# Fitting a nanobody to the surface of ribonuclease VapC

The chemical problem on ribonuclease VapC from Halobacteriales was a mixed surface, with hydrophobic side chains scattered among acidic and small polar ones. On such a surface, a binder has to bury nonpolar area without stripping water from polar groups that it cannot offer a new partner.

Target sequence: MLFLDTSAILAYKRDESDAVSYLDDNEPWFTSTICIYEFVNGAMWRDDISAHVARQSIGGVRSIDLSETVAMEAARIQNELRHGGDEMSVRDLLIAATARSTGAELVVADEDFETEYLTDLMTVTNLRN

Starting nanobody (VHH): QVQLVESGGGLVQPGGSLRLSCVASGFTDGVSAVNWFRQAPGKEREFVAGVIFQFPITYYADSVKGRFTVSRDDAKNTVYLQMNSLKPEDTGVYYCKRDPTKKKDELWGQGTQVTVSS

Structure prediction before any mutation:
Amino acid sequence: MLFLDTSAILAYKRDESDAVSYLDDNEPWFTSTICIYEFVNGAMWRDDISAHVARQSIGGVRSIDLSETVAMEAARIQNELRHGGDEMSVRDLLIAATARSTGAELVVADEDFETEYLTDLMTVTNLRN
Amino acid sequence: QVQLVESGGGLVQPGGSLRLSCVASGFTDGVSAVNWFRQAPGKEREFVAGVIFQFPITYYADSVKGRFTVSRDDAKNTVYLQMNSLKPEDTGVYYCKRDPTKKKDELWGQGTQVTVSS
């Protein structure tokens, strides 16, 4: 059961071997509505396609809404991280909090995502290290 | 001590129905999902259906969508898999898995056999 950051979705769509191998072994797949926006917006711009066509190209990935429950979880995580000097960006934090709320493993393919801050709080994997 | 116990398997004719139960003693805060998997003879274990408790949402593999339904009874700490319009390819051992926020706390049941045969 995986929760995919936009970077992991893109790595899979590019047929990158690490991403394909890891994701194919671990169904089901989830993502944030934030990541749906990022993927769909990028695909519409690059490929000159409708939002619906872009969304269908990742139809195997189920999205989880940004809810008040997620916002409250994000606030708790950020407060804990600040006490350790490890504050995350709001975007990364909201994605991590959404993933944690599902019980799924967060999967990222982005060197700049500070996954090390999360390893005591949730299951997380960065395919870039 | 936490355990998952599946029940409700059996032999059924094609087009028949079964309801599987997954009972989890000792449900705690932070249990986020229960997933059903199945394993046919000589095949790898595959995802079937599941539920995330916090939202709540249910989700299904394409092969069972529209035929299978996941539900839950929180008072009994039980998740159900209602299987309708059963096909021979649904034959296998069905497992429930609890997906906690940390992988080390994941828990599998022992499995229940489902056989769809005329």

All structures and effects on binding described here came from computation, and none was measured. Numbering runs sequentially along each chain and follows no antibody scheme. Each design was made from the best one so far, called the parent, and compared with it.

## The CDR1 and CDR2 loops

The predicted effect of F55M+Y59L, both in CDR2, on binding was negative. The mutations replaced two aromatic rings with more flexible aliphatic chains. Neither this design nor the starting nanobody could be placed reliably on the target, so contacts could not explain the drop.

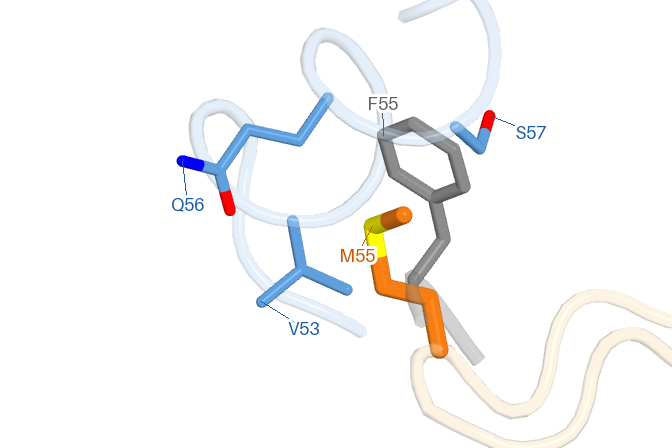
Binder F55M near target V53, Q56 and S57, with the parent overlaid on the new pose, the old side chain gray, the new one orange and target residues blue. The close-ups each come from a single predicted structure, whose polar contacts are dashed; only those that persist from model to model count as bonds in the text.

With S32L+N35F+T58S in place, the binder was predicted to underperform the parent. Two polar CDR1 residues became larger and hydrophobic, while position 58 in CDR2 lost a methyl group. The binding mode stayed uncertain, leaving no evidence that the added bulk had found anything to rest on.

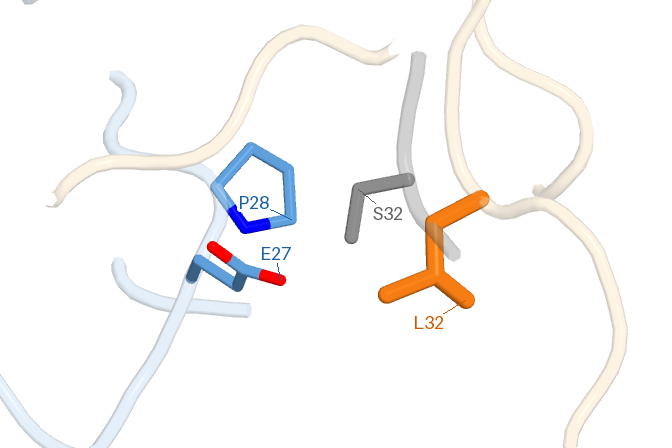
Binder S32L near target E27 and P28, with the parent overlaid on the new pose.

S32T+T58G came out as lowering the modelled affinity. It added a methyl group in CDR1 and removed a side chain in CDR2. Glycine can loosen a backbone, but without a dependable model of the complex the cause remained open.

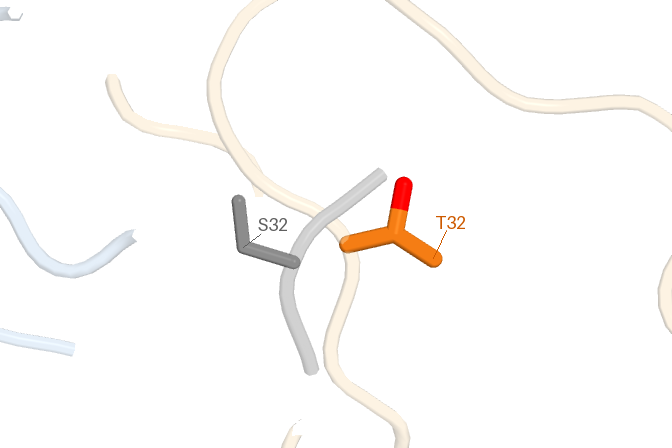
Binder S32T, with the parent overlaid on the new pose and no target residue near enough to draw.

For Q54L in CDR2, the prediction was a large improvement on the parent. The nanobody now took up a defined position, with L54 lying against target T69 and S101. Leucine is close to glutamine in size but has no amide to satisfy, so it probably covered these small side chains at a lower desolvation cost. Nearby, binder I52 rested on target M1, F30 and T102, and binder F55 on target I64, V70 and S101. Q54L was carried forward.

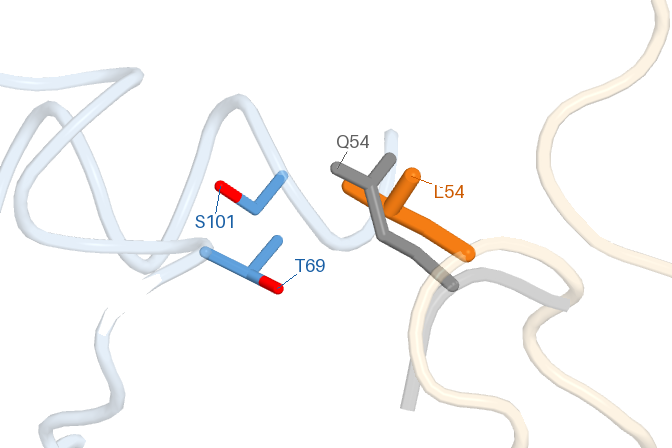
Binder Q54L beside target T69 and S101.

## Position 102 in CDR3

K102L had a negative effect on computed binding. The lysine had leaned on target T123, whereas the leucine lay against target M122, and binder K103 picked up the T123 contact. Framework E44 of the binder also came close to target D25. That pairing of negative charges may have cost something, although the contacts did not establish a cause.

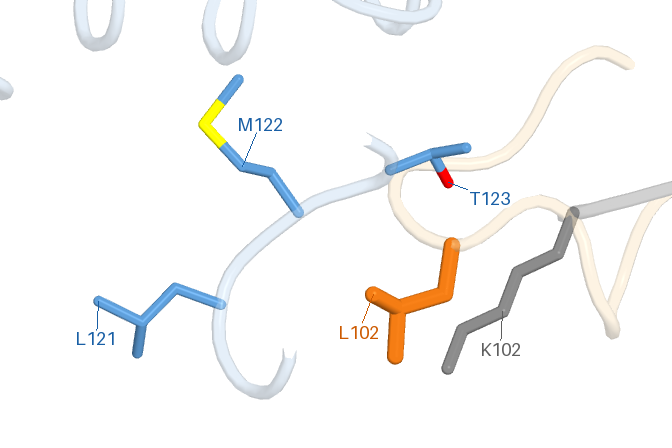
Binder K102L near target L121, M122 and T123, with the parent overlaid on the new pose.

## CDR2 and the surface around target F30 and I64

Carrying N35L+I52V, the binder was expected to fall far short of the parent. In CDR1, N35 had touched target P28, while I52 in CDR2 had spanned target M1, F30 and T102. The mutant had no well-defined placement. Valine may have been too short to fill that hydrophobic patch, but its effect could not be separated from that of N35L.

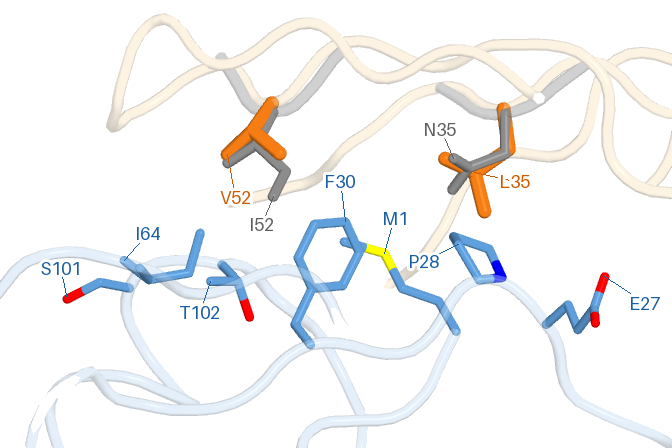
Binder I52V and N35L, overlaid on the parent's pose near target M1, P28, F30 and T102.

I52Y+L54V+K104R was modelled as strongly affinity-lowering. It put a bulky phenol where I52 had fitted against target M1, F30 and T102, and shortened the leucine that had reached target T69 and S101. No reliable complex emerged. Since K104 in CDR3 had made no consistent contact, the CDR2 mutations were the likelier causes.

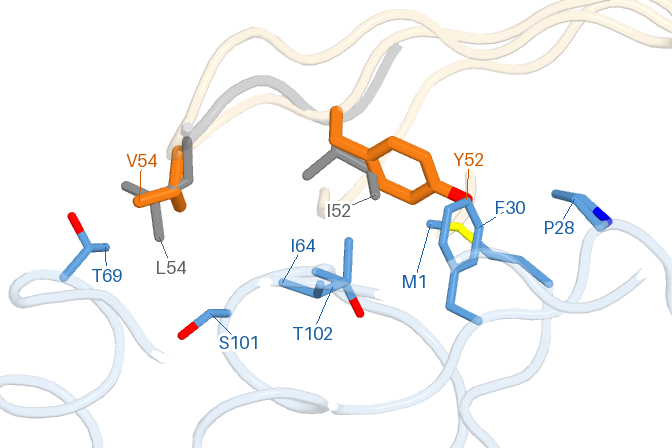
Binder I52Y and L54V, overlaid on the parent's pose near target M1, F30, T69 and S101.

L54I+K102P gave a large predicted regression from the parent. Binder L54 had met target T69 and S101, and binder K102 had met target T123, but the new residues could not be placed with confidence. Isoleucine branches closer to the backbone than leucine, while proline restricts a loop and removes a backbone NH. Either could have upset the fit.

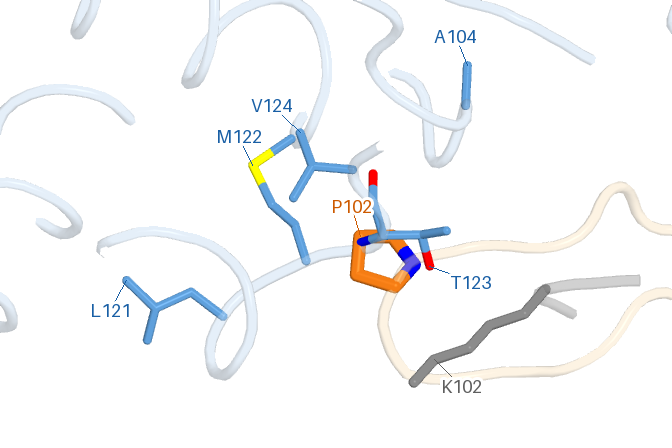
Binder K102P, overlaid on the parent's pose near target L121, M122 and T123.

The computed effect of I52Y+Y59E on binding was strongly negative. Binder Y59 had lain across target P28, F30 and R62, sharing F30 with binder I52, and the mutant's orientation became uncertain. Glutamate could in principle pair with that arginine, but it offers little to proline or phenylalanine. Crowding by tyrosine at position 52 was also plausible.

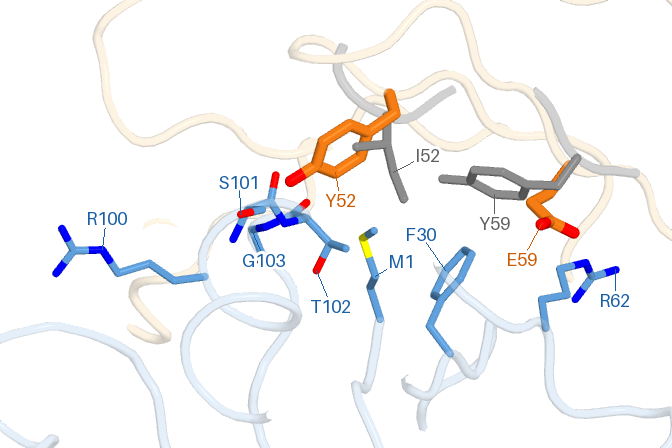
Binder I52Y and Y59E, overlaid on the parent's pose near target M1, F30, R62 and T102.

With L54F+F55D, predicted binding was far weaker than the parent's. F54 kept the leucine's partners, target T69 and S101. D55 formed a hydrogen bond to target S67 but gave up the ring's packing against target I64, V70 and S101. The likely reading was that a carboxylate beside hydrophobic residues cost more than its hydrogen bond repaid, though L54F may have contributed.

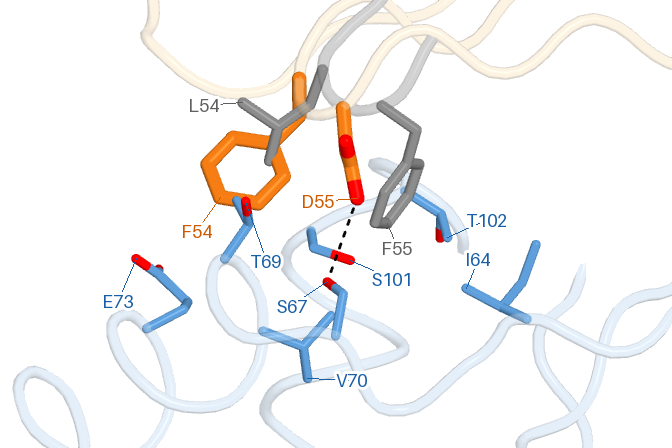
Binder F55D and L54F among target I64, S67, T69, V70 and S101.

L54S+F55L+Y59R sharply lowered the expected affinity. It altered the side chains covering target T69 and S101, I64 and V70, and P28, F30 and R62 all at once, and left no trustworthy pose. Lost nonpolar surface probably mattered, and the new arginine may also have been repelled by target R62.

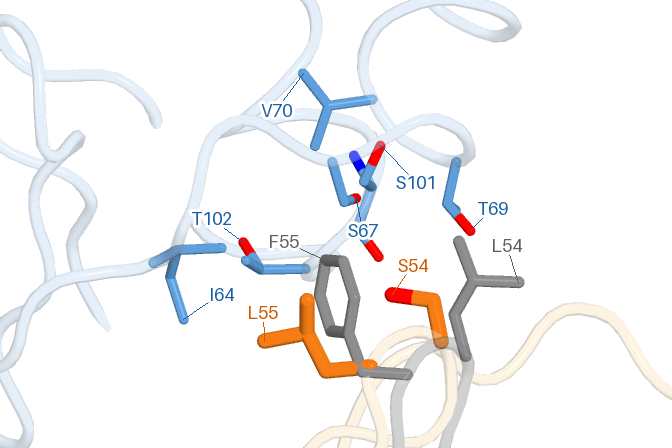
Binder F55L and L54S, overlaid on the parent's pose near target I64, T69, V70 and S101.

## The loops around target G103 and T123

P100T+T101A in CDR3 was a predicted improvement on the parent. Binder position 100 only grazed target G103, before and after. Binder T101 had lacked a stable contact, but A101 made a backbone-to-backbone hydrogen bond with target T123. Binder K102 gained a hydrogen bond to the backbone of target D120 and packing against L121, while binder K103 settled on target T123.

Removing a proline and a branched neighbor may have let the loop lie closer, though neither mutation was tested alone. Both joined Q54L in the parent.

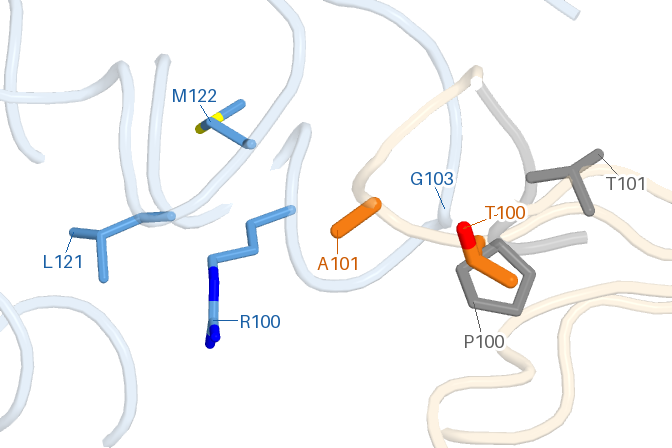
Binder T101A and P100T near target R100, G103, L121 and M122, with the parent overlaid on the new pose.

The effect of S32K+F55H+D99Y, one mutation in each CDR, on modelled binding was positive. Binder S32 had merely brushed the target stretch from R100 to G103, whereas the longer K32 lay against R100, S101 and G103. H55 kept contact with target I64, gave up V70 and hydrogen-bonded to S101. Y99 retained the aspartate's contact with target M1 and also reached G103.

Binder A101 now packed against target R100 and G103 and added a backbone hydrogen bond with G103, while binder L54 lost target T69. Closer coverage around target G103 plausibly explained the gain, but no single mutation could take the credit. All three were carried forward.

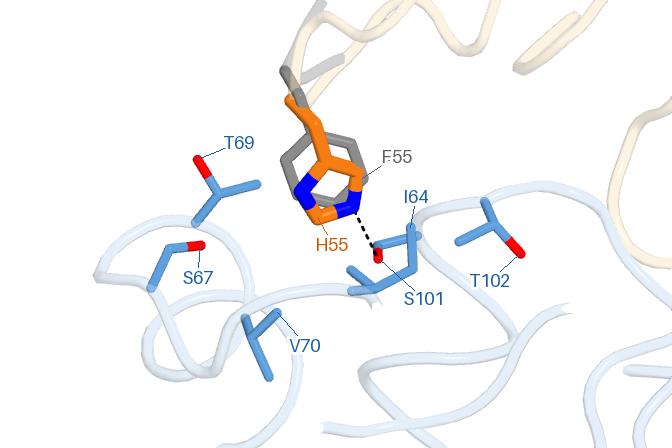
Binder F55H among target I64, S67, V70 and S101.

## Positions 54 and 59 in CDR2

With L54R+Y59R+K102T in place, the binder was predicted to trail the parent by a wide margin. Arginines replaced the leucine on target S101 and the tyrosine on target P28, F30 and R62. In CDR3, threonine replaced the lysine that had reached target D120 and L121. The complex became poorly defined, perhaps because charged groups were costly to bury at the two CDR2 positions.

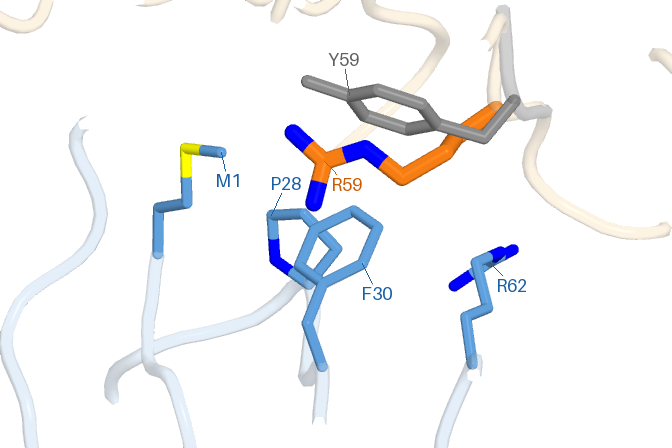
Binder Y59R, overlaid on the parent's pose near target M1, P28, F30 and R62.

L54N+Y59W was computed to reduce affinity greatly. N54 only skimmed target S101, where leucine had packed. W59 kept the tyrosine's partners and added target M1, and binder K32 gained target T102. However, binder I52 lost target M1, and hydrogen bonds from the backbones of binder Y60 and A101 to target R62 and G103, respectively, disappeared. The larger ring may have displaced its neighbors, while the amide at position 54 may have restored the original glutamine's drawback.

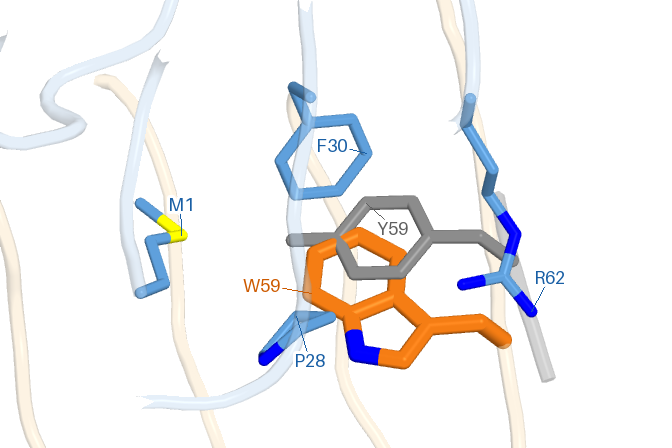
Binder Y59W beside target M1, P28, F30 and R62.

## The target surface from R100 to G103 and D120 to T123

For K32W+H55T, the prediction was a regression from the parent. W32 still touched target R100 and G103 but no longer S101. T55 hardly reached target I64 and lacked the histidine's hydrogen bond to S101. Although binder N35 gained contact with target P28, binder A101 lost its packing and backbone bond with target G103, and binder K103 lost a hydrogen bond to target Y22. The disturbance thus seemed to spread into CDR3.

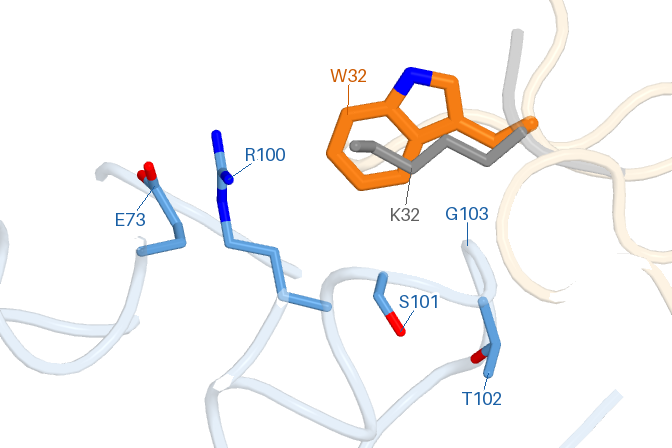
Binder K32W near target E73, R100, S101 and G103.

Y99L+A101T in CDR3 had a negative effect on expected binding. L99 held target M1 but lost G103. Binder T101 kept target R100 and added a hydrogen bond with T123, yet it too let go of G103. Binder K32 shifted from target S101 to T102, binder K102 lost target L121, and binder K103 lost its bond to target Y22. Extra bonding to T123 apparently did not compensate for these losses.

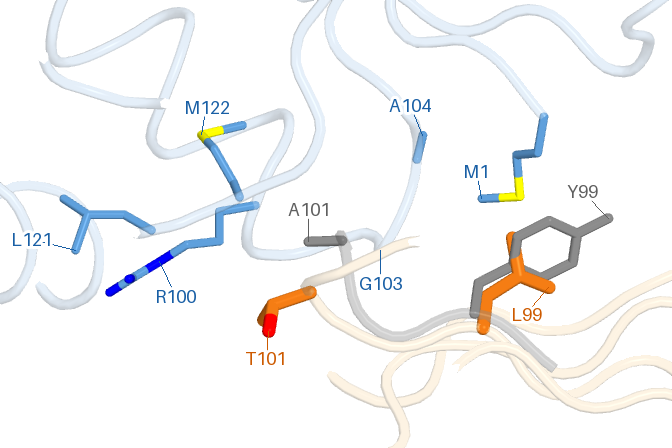
Binder A101T and Y99L near target M1, R100, G103 and M122.

With K102L in this parent, the binder was predicted to match it. The leucine lay against target M122, replacing the lysine's contacts with target D120 and L121 in what seemed an even trade. The same mutation had been unfavorable earlier. One possible difference was that binder E44 already sat near target D25 in this parent, so that cost was not new. The mutation was not kept.

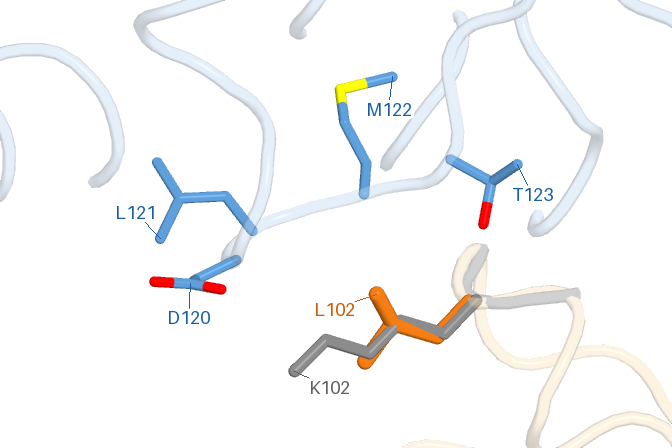
Binder K102L beside target D120, L121, M122 and T123.

## The interface as a whole

The best design was S32K+Q54L+F55H+D99Y+P100T+T101A. It had a confidently modelled interface and was predicted to bind far better than the starting nanobody.

Final sequence: QVQLVESGGGLVQPGGSLRLSCVASGFTDGVKAVNWFRQAPGKEREFVAGVIFLHPITYYADSVKGRFTVSRDDAKNTVYLQMNSLKPEDTGVYYCKRYTAKKKDELWGQGTQVTVSS

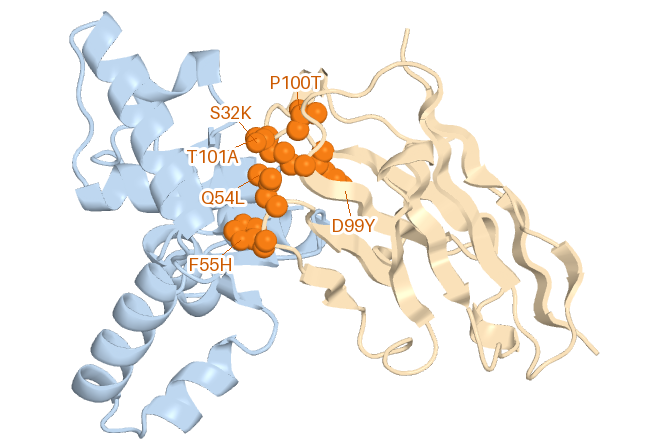
The final complex, with the target pale blue, the binder pale orange and side chains that differ from the start as orange spheres.

In CDR2, the predictions favored closely sized, mostly hydrophobic side chains. Leucine at binder position 54, against target S101, had the clearest support because it was introduced alone. Evidence from combined mutations favored isoleucine at 52 against target M1, F30 and T102, and tyrosine at 59 across target P28, F30 and R62. Position 55 did best with a ring on target I64, and histidine there also bonded to target S101.

Around target G103, the predictions favored lysine at binder position 32, tyrosine at 99, and threonine at 100 followed by a small alanine whose backbone paired with target G103 and T123. Binder K103, never varied, supplied a salt bridge to target E105 and hydrogen bonds to target Y22 and T123. Binder position 102 accepted lysine or leucine in the final background.

The predictions argued against designs that resized binder position 52, replaced the leucine at 54, put charged residues at 55 or 59, or placed tryptophan at 32 or 59. Those warnings all came from combined mutations. Where the contacts could be followed, the less favored designs often gained one local contact while giving up existing packing or backbone hydrogen bonds.